Substitutions in a minibinder against TusB

The target is the sulfurtransferase complex subunit TusB from the TACK group.

Target sequence: MTSSCLYLISSKNEYGVKVALESDVNDKAICLIQDAVYLACKGPASKYIDDAIKRNIQIYVIEKDIVRRGLEKLINPSIKIINYSELIDLIFKYERVLNL

Starting binder sequence: SGRPRAFLQRLFYQDPDVFRAFSRMIADVVRRVPPGAFDAQQQRAIDLMALMIRLSPAQRRRVVEGLSEAEAADYYRGIVRVLDEH

Here is the predicted structure of the unmutated complex.
């Protein structure tokens, strides 16, 4: 039985977020990397991202992936922008990591 | 034991999902960045990742467990720098 999980999502496909939301794990966080950072944008974003925010699921996004894509001004303010050192801290914080 | 060794253990043989994610992130950097843009520490980290991709988890464990503290710290910093600086 997994008590905590970090979900690393690397695709723009919103169904990775859906899988994370529907998991049985209560203590969970989402980190958006590479192309998945598009899901972090304000406006008509993924409904699953909006749901995660409403449920107070912590959502992180990698700064380099945002900057590389020119998305700095568009990121939902409820999502925390982190670097790779902080991602490593998260990896140690959660019992399991799943790459979706 | 220090954070560097613990992370390399997680990365290379304890956690396949971390390995896949970091392998993809490093490969993406290497694809985008011109040859010669990496310093020696960064290049050592890239070379280690390339080696590890070809190894089984048991083989990766032997490599990681054979590193001195200084070597582990060097590879750890190299991995982070490849990602953060490029």
């Amino acid at each position: 039985m997994t008590s905590s999980c970090l979900y690393l999502i690397s695709s723009k496909n919103e169904y990775g977020v859906k899988v994370a939301l529907e998991s049985d794990v209560n203590d969970k966080a989402i980190c958006l990397i590479q192309d998945a950072v598009y899901l972090a944008c304000k406006g008509p974003a993924s409904k699953y991202i909006d749901d995660a925010i409403k449920r107070n699921i912590q959502i992180y996004v990698i700064e380099k992936d945002i900057v590389r894509r020119g998305l700095e001004k568009l990121i939902n303010p409820s999502i925390k922008i982190i670097n790779y050192s902080e991602l490593i801290d998260l990896i140690f914080k959660y019992e399991r990591v799943l790459n979706l | 034991s220090g954070r560097p060794r613990a992370f390399l253990q997680r990365l290379f043989y304890q956690d396949p999902d971390v390995f896949r994610a970091f392998s993809r992130m490093i490969a993406d950097v290497v694809r985008r960045v011109p040859p010669g843009a990496f310093d020696a520490q960064q290049q050592r980290a890239i070379d280690l990742m390339a080696l590890m991709i070809r190894l089984s988890p048991a083989q990766r464990r032997r490599v990681v467990e054979g590193l001195s503290e200084a070597e582990a710290a060097d590879y750890y910093r190299g991995i982070v720098r490849v990602l953060d600086e490029h």

All structures and effects described here come from computational prediction and may not reflect real binding.

1. For the binder in complex with the target, L83F is predicted to be a strongly affinity-reducing change from the starting sequence, which serves as the working design. In helix 5, both Leu83 and Phe83 rest against the target's Tyr84, though the binder's Arg3 loses touch with target Phe92. The contacts do not explain so large a drop; the rigid ring may fit less well than leucine.

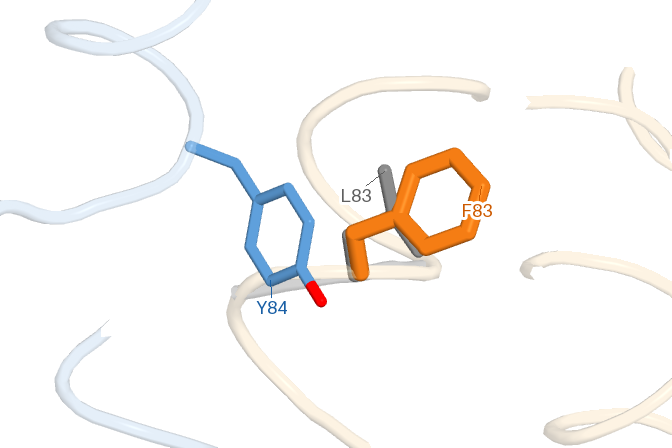
L83F beside target Tyr84, with the old side chain in gray, the new one in orange and target residues in blue. Throughout, dashed lines are the polar contacts of just the one model drawn; the discussion ignores those that don't recur across predictions.

2. Introducing A6L into helix 1 of the binder keeps its predicted affinity about the same. Leucine meets the target's Phe92 just as alanine does, and the extra bulk finds no new partner. The working design retains Ala6.

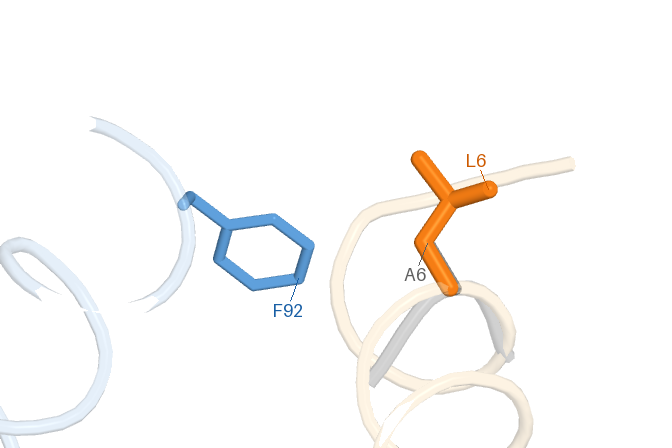
A6L with target Phe92.

3. With V18A, the binder is expected to hold the target much less firmly. Val18, in helix 2, nestles against the target's Ile91 and Val97, while alanine keeps no lasting contact. The binder's Asp17 also loses its hydrogen bond to the backbone of target Asn99. Binder Arg10 gains contacts with target Ile91 and Tyr94, but these apparently cannot replace the hydrophobic fit of valine.

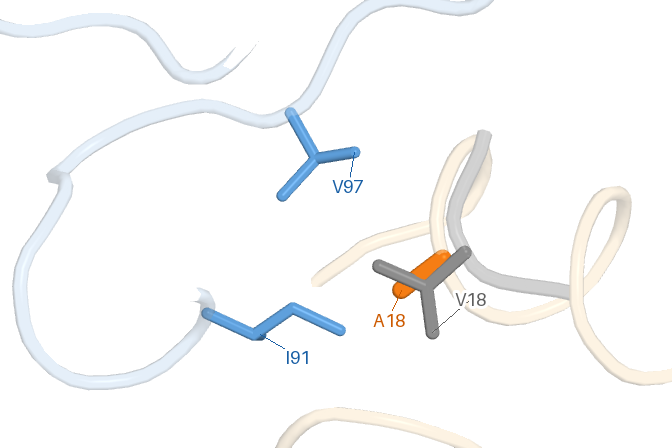
V18A with target Ile91 and Val97.

4. What R10E does to modelled binding is weaken it. From helix 1, Arg10 donates a hydrogen bond to the backbone of the target's Ile91 and lies against Phe92. Glutamate only grazes Ile91. It is shorter and cannot donate to a backbone carbonyl, which probably accounts for the loss.

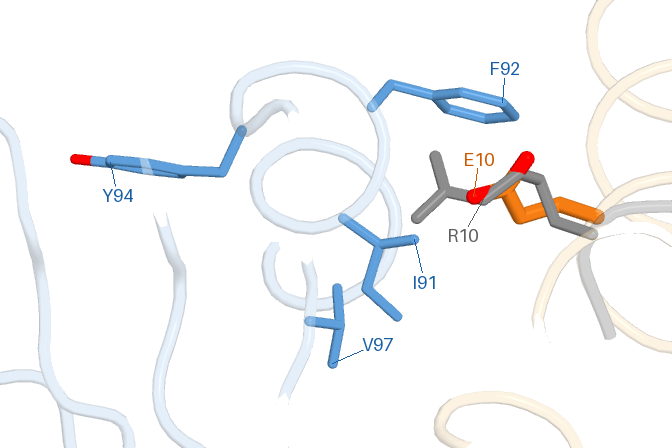
R10E with target Ile91, Phe92, Tyr94 and Val97.

5. The R32Y mutant's predicted affinity for the target decreases. Arg32, in helix 2, lies against the target's Arg68 despite their shared positive charge. Tyrosine removes that repulsion but makes no stable contact, and a new hydrogen bond from binder Asp28 to target Gln34 does not compensate. The arginine pairing may be worth more than its charges suggest.

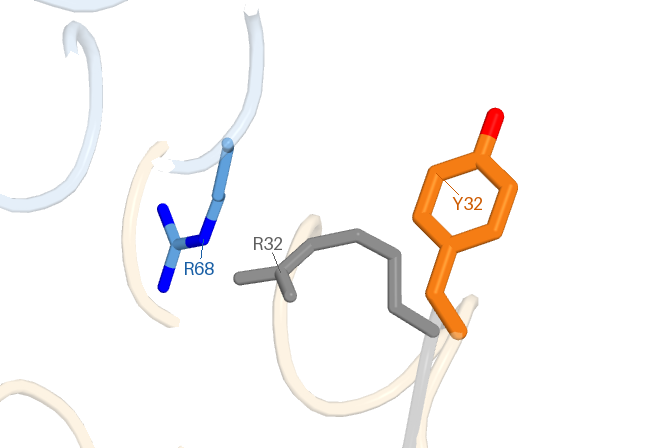
R32Y with target Arg68.

6. As a result of R32W, computed affinity toward the target is lost relative to the working design. Tryptophan also fails to keep the contact with target Arg68, and the bond between binder Asp28 and target Gln34 appears again. Neither aromatic ring seems able to stand in for the long, flexible arginine, so Arg32 stays.

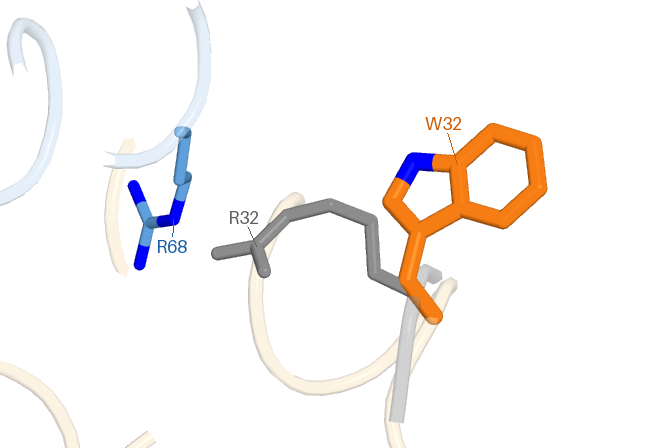
R32W with target Arg68.

7. In the modelled complex, F22V is a strongly affinity-reducing change. Phe22 projects from helix 2 onto Leu87, Ile88 and Ile91, a nonpolar patch on a target helix. Valine makes no sustained contact there. Nearby contacts rearrange, with binder Met25 reaching target Leu87 and binder Asp17 losing its bond to the Asn99 backbone. Hydrophobic character alone seems insufficient without the ring's size.

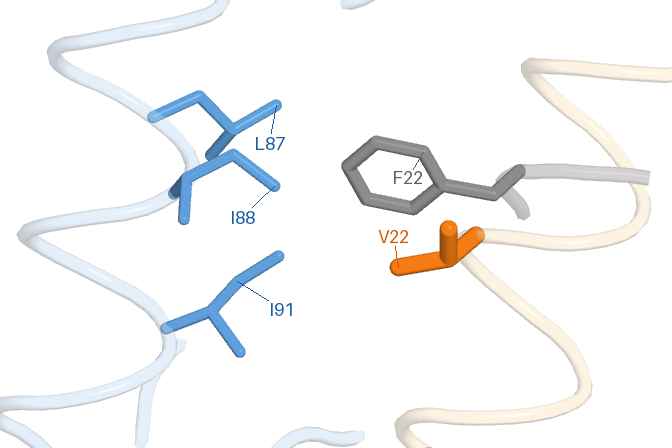
F22V with target Leu87, Ile88 and Ile91.

8. Introducing D28L into helix 2 leaves predicted affinity essentially unchanged. Asp28 only brushes the target's Gln34 and Arg68, and leucine only brushes Gln34. Such marginal contact probably explains why trading a charge for a hydrocarbon matters little. The substitution is not kept.

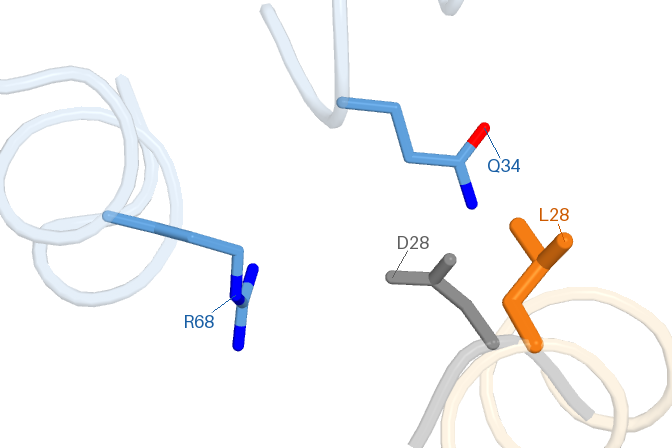
D28L with target Gln34 and Arg68.

9. With R10Y, the binder is predicted to hold the target far less firmly. Tyrosine leans on the target's Ile91 but gives up arginine's hydrogen bond to that residue's backbone, along with the Phe92 contact. Glutamate loses the same interactions, suggesting that this position needs arginine's reach and its ability to donate hydrogen bonds.

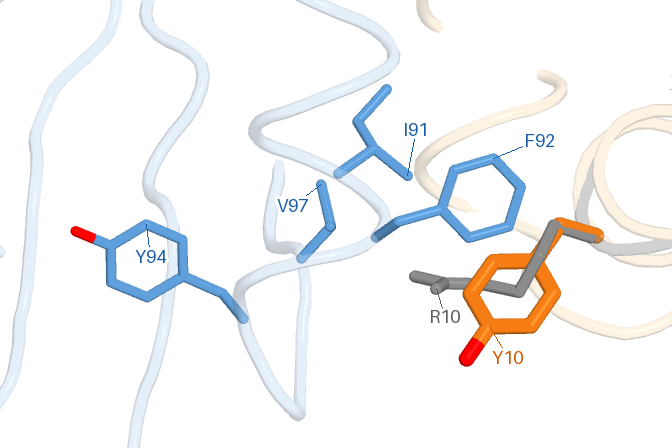
R10Y with target Ile91, Phe92, Tyr94 and Val97.

10. What A6P does to computed binding is leave it much as it is. Proline preserves alanine's contact with the target's Phe92. It often disrupts helices, but may be tolerated this near the start of helix 1. Ala6 remains in the working design.

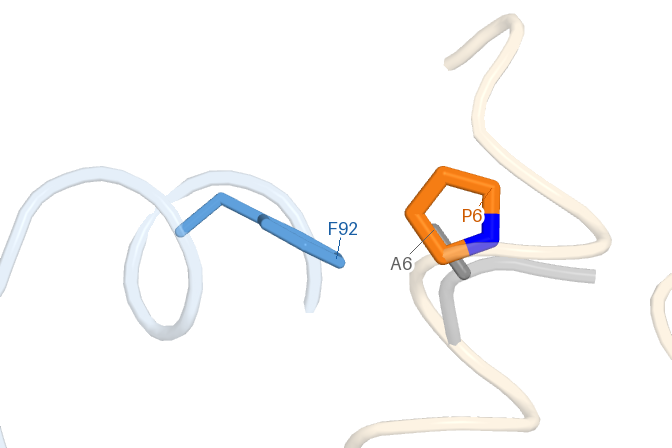
A6P with target Phe92.

11. The A27S mutant's predicted affinity is maintained. Neither alanine nor serine at this helix 2 position has a lasting contact with the target, so the added hydroxyl appears to have nothing to act on. It is not carried forward.

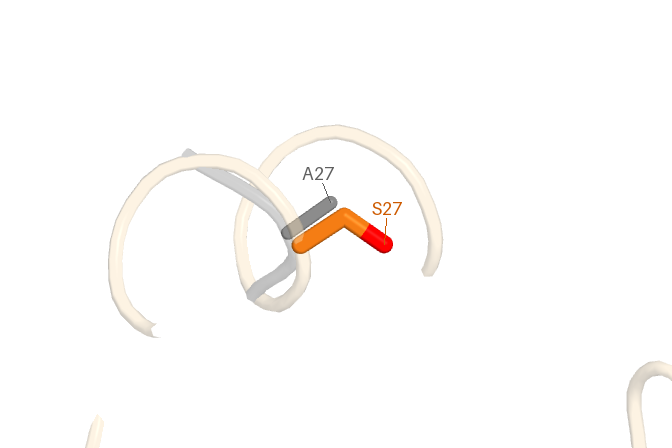
A27S, with no target residue close enough to be drawn.

12. As a result of F22A, a great deal of predicted affinity is lost. The model can no longer place the binder reliably, so the mutant's contacts cannot be read. Together with the valine result, this suggests that the ring covering the target's Leu87, Ile88 and Ile91 anchors the interface.

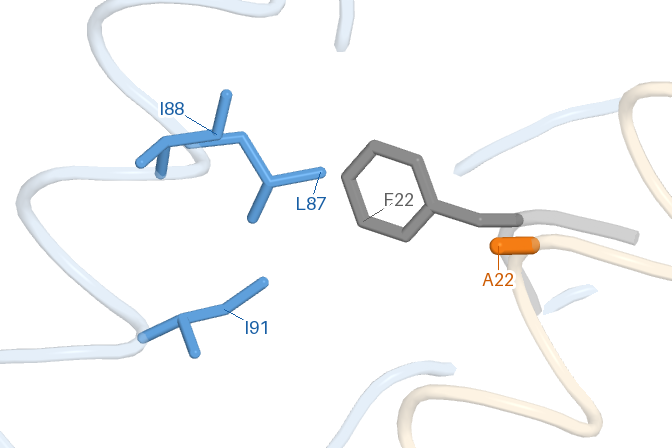
F22A with target Leu87, Ile88 and Ile91.

13. For the binder in complex with the target, R24S is predicted to be an affinity-enhancing change. Arg24, in helix 2, hydrogen bonds to the target's Ser10. Serine instead bonds to Gln34, in a target loop, through both its side chain and its backbone. Binder Asp28 also bonds to Gln34, while binder Arg10 loses its Phe92 contact. A short polar residue may let the helix settle closer to this loop. This mutant becomes the working design.

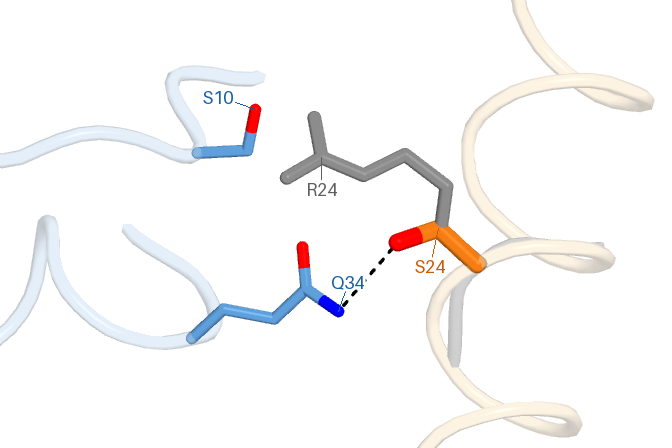
R24S with target Ser10 and Gln34.

14. Introducing M25A into this new working design raises its predicted affinity. Met25, in helix 2, presses against the target's Ile33, Gln34 and Tyr84, whereas alanine only skims the last two. Elsewhere, binder Arg20 gains a hydrogen bond to target Asn99, Asp17 gains contact with Val97, and Arg10 returns to Phe92. Hydrogen bonds from binder Asp28 to target Gln34 and from the binder's Asp84 backbone to target Lys64 disappear. Methionine may have been propping the helix away from a better seat. The working design now carries R24S and M25A.

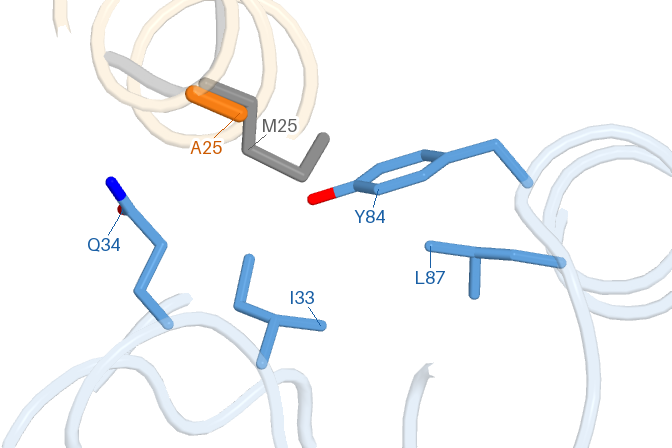
M25A with target Ile33, Gln34, Tyr84 and Leu87.

15. With D84L, the binder is expected to hold the target much less firmly. The binder's Asp84, in helix 5, touches the target's Asn83 and Tyr84 and hydrogen bonds to the backbone of Tyr84 and Ser85. A carboxylate is well suited to the free backbone amides at the start of a helix, as these appear to be. Leucine cannot accept those bonds and keeps only the Asn83 contact. Binder Ala21 also parts from target Leu8 and Asn99, suggesting a wider shift.

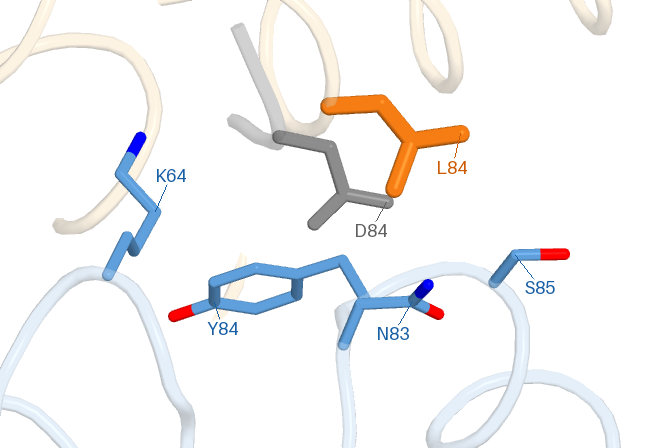
D84L with target Lys64, Asn83, Tyr84 and Ser85.

16. What R10Y does to modelled binding, now alongside Ser24 and Ala25, is weaken it. Tyrosine again touches the target's Ile91 without bonding to its backbone or reaching Phe92. Binder Arg20 also stops resting on target Asn99, and binder His86 loses its bond to target Arg68. The preference for arginine holds in both backgrounds.

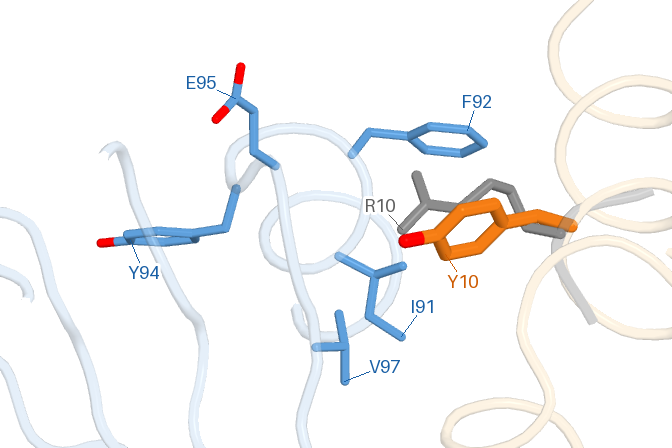
R10Y with target Ile91, Phe92, Tyr94, Glu95 and Val97.

17. The D17E mutant's predicted affinity decreases. Asp17, in helix 2, lies along Val97, Leu98 and Asn99 of a target strand and hydrogen bonds to the Asn99 backbone. Glutamate keeps that bond but leaves Val97. Binder Arg20 loses a hydrogen bond to Asn99, and binder Ala21 loses contact with Leu8 and Asn99. As the charge is unchanged, the extra methylene probably pushes the helix off the strand.

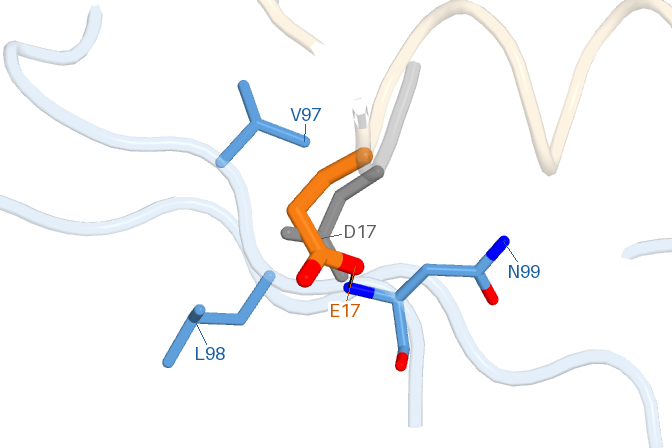
D17E with target Val97, Leu98 and Asn99.

18. As a result of H86F, computed affinity is neither appreciably gained nor lost. His86, the binder's last residue, sits in a loop and bonds through its backbone to the target's Arg68. Phenylalanine makes only glancing contact with Lys64 and Arg68, so that bond appears dispensable. The working design keeps His86.

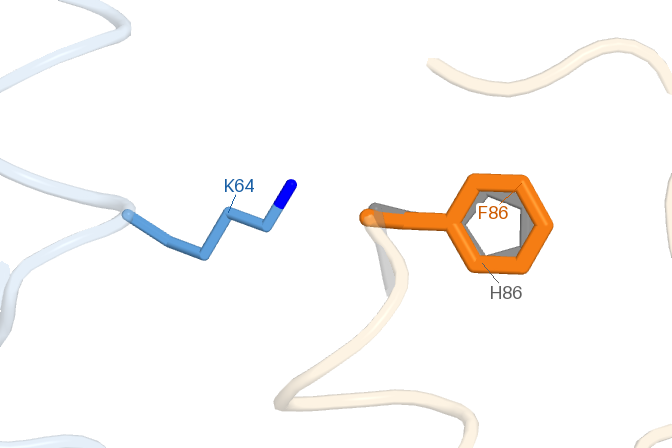
H86F with target Lys64.

19. In the modelled complex, R3Y is an affinity-neutral change. Arg3, in helix 1, forms a salt bridge with the target's Asp89 and touches Phe92. Tyrosine keeps only the Phe92 contact. Either the salt bridge contributes little or the ring makes up for it, and the substitution is not adopted.

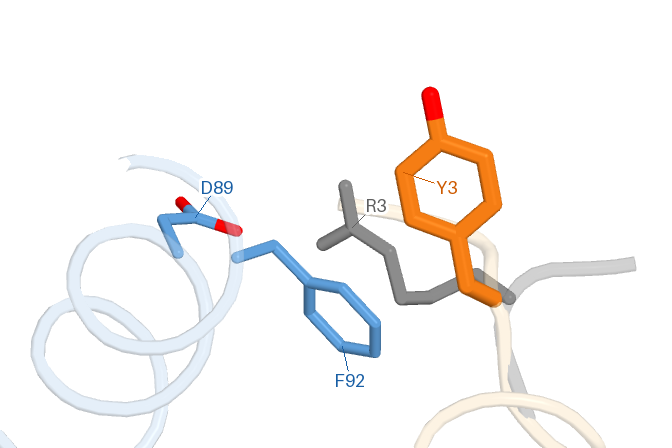
R3Y with target Asp89 and Phe92.

The best design overall is mutant 14, combining R24S and M25A. Its predicted binding is far better than that of the starting design, and its interface is modelled with confidence.

Final binder sequence: SGRPRAFLQRLFYQDPDVFRAFSSAIADVVRRVPPGAFDAQQQRAIDLMALMIRLSPAQRRRVVEGLSEAEAADYYRGIVRVLDEH

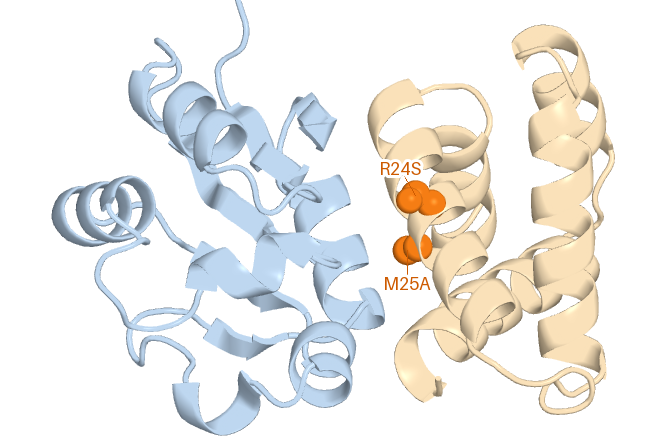
The final complex, with the target in pale blue, the binder in pale orange and the side chains that differ from the start as orange spheres.

The predictions favor a binder that covers the target's nonpolar patch. A large hydrophobic residue such as Phe22 suits target Leu87, Ile88 and Ile91, with binder Val18 filling in against Ile91 and Val97. Shrinking either is very costly in the model. Binder Leu83 is preferred over phenylalanine against target Tyr84.

Around this core, the predictions favor polar side chains that reach the target's backbone: Arg10 for Ile91, Asp17 for Asn99, and Asp84 for Tyr84 and Ser85. Glutamate or tyrosine at binder position 10, glutamate at 17 and leucine at 84 are best avoided, as are tyrosine and tryptophan in place of Arg32 beside target Arg68.

Near target Gln34, smaller residues are favored, with serine at binder position 24 to form a hydrogen bond and alanine at 25, probably to make room. Binder positions 3, 6, 27, 28 and 86 tolerate the substitutions tried but show no predicted gain from them.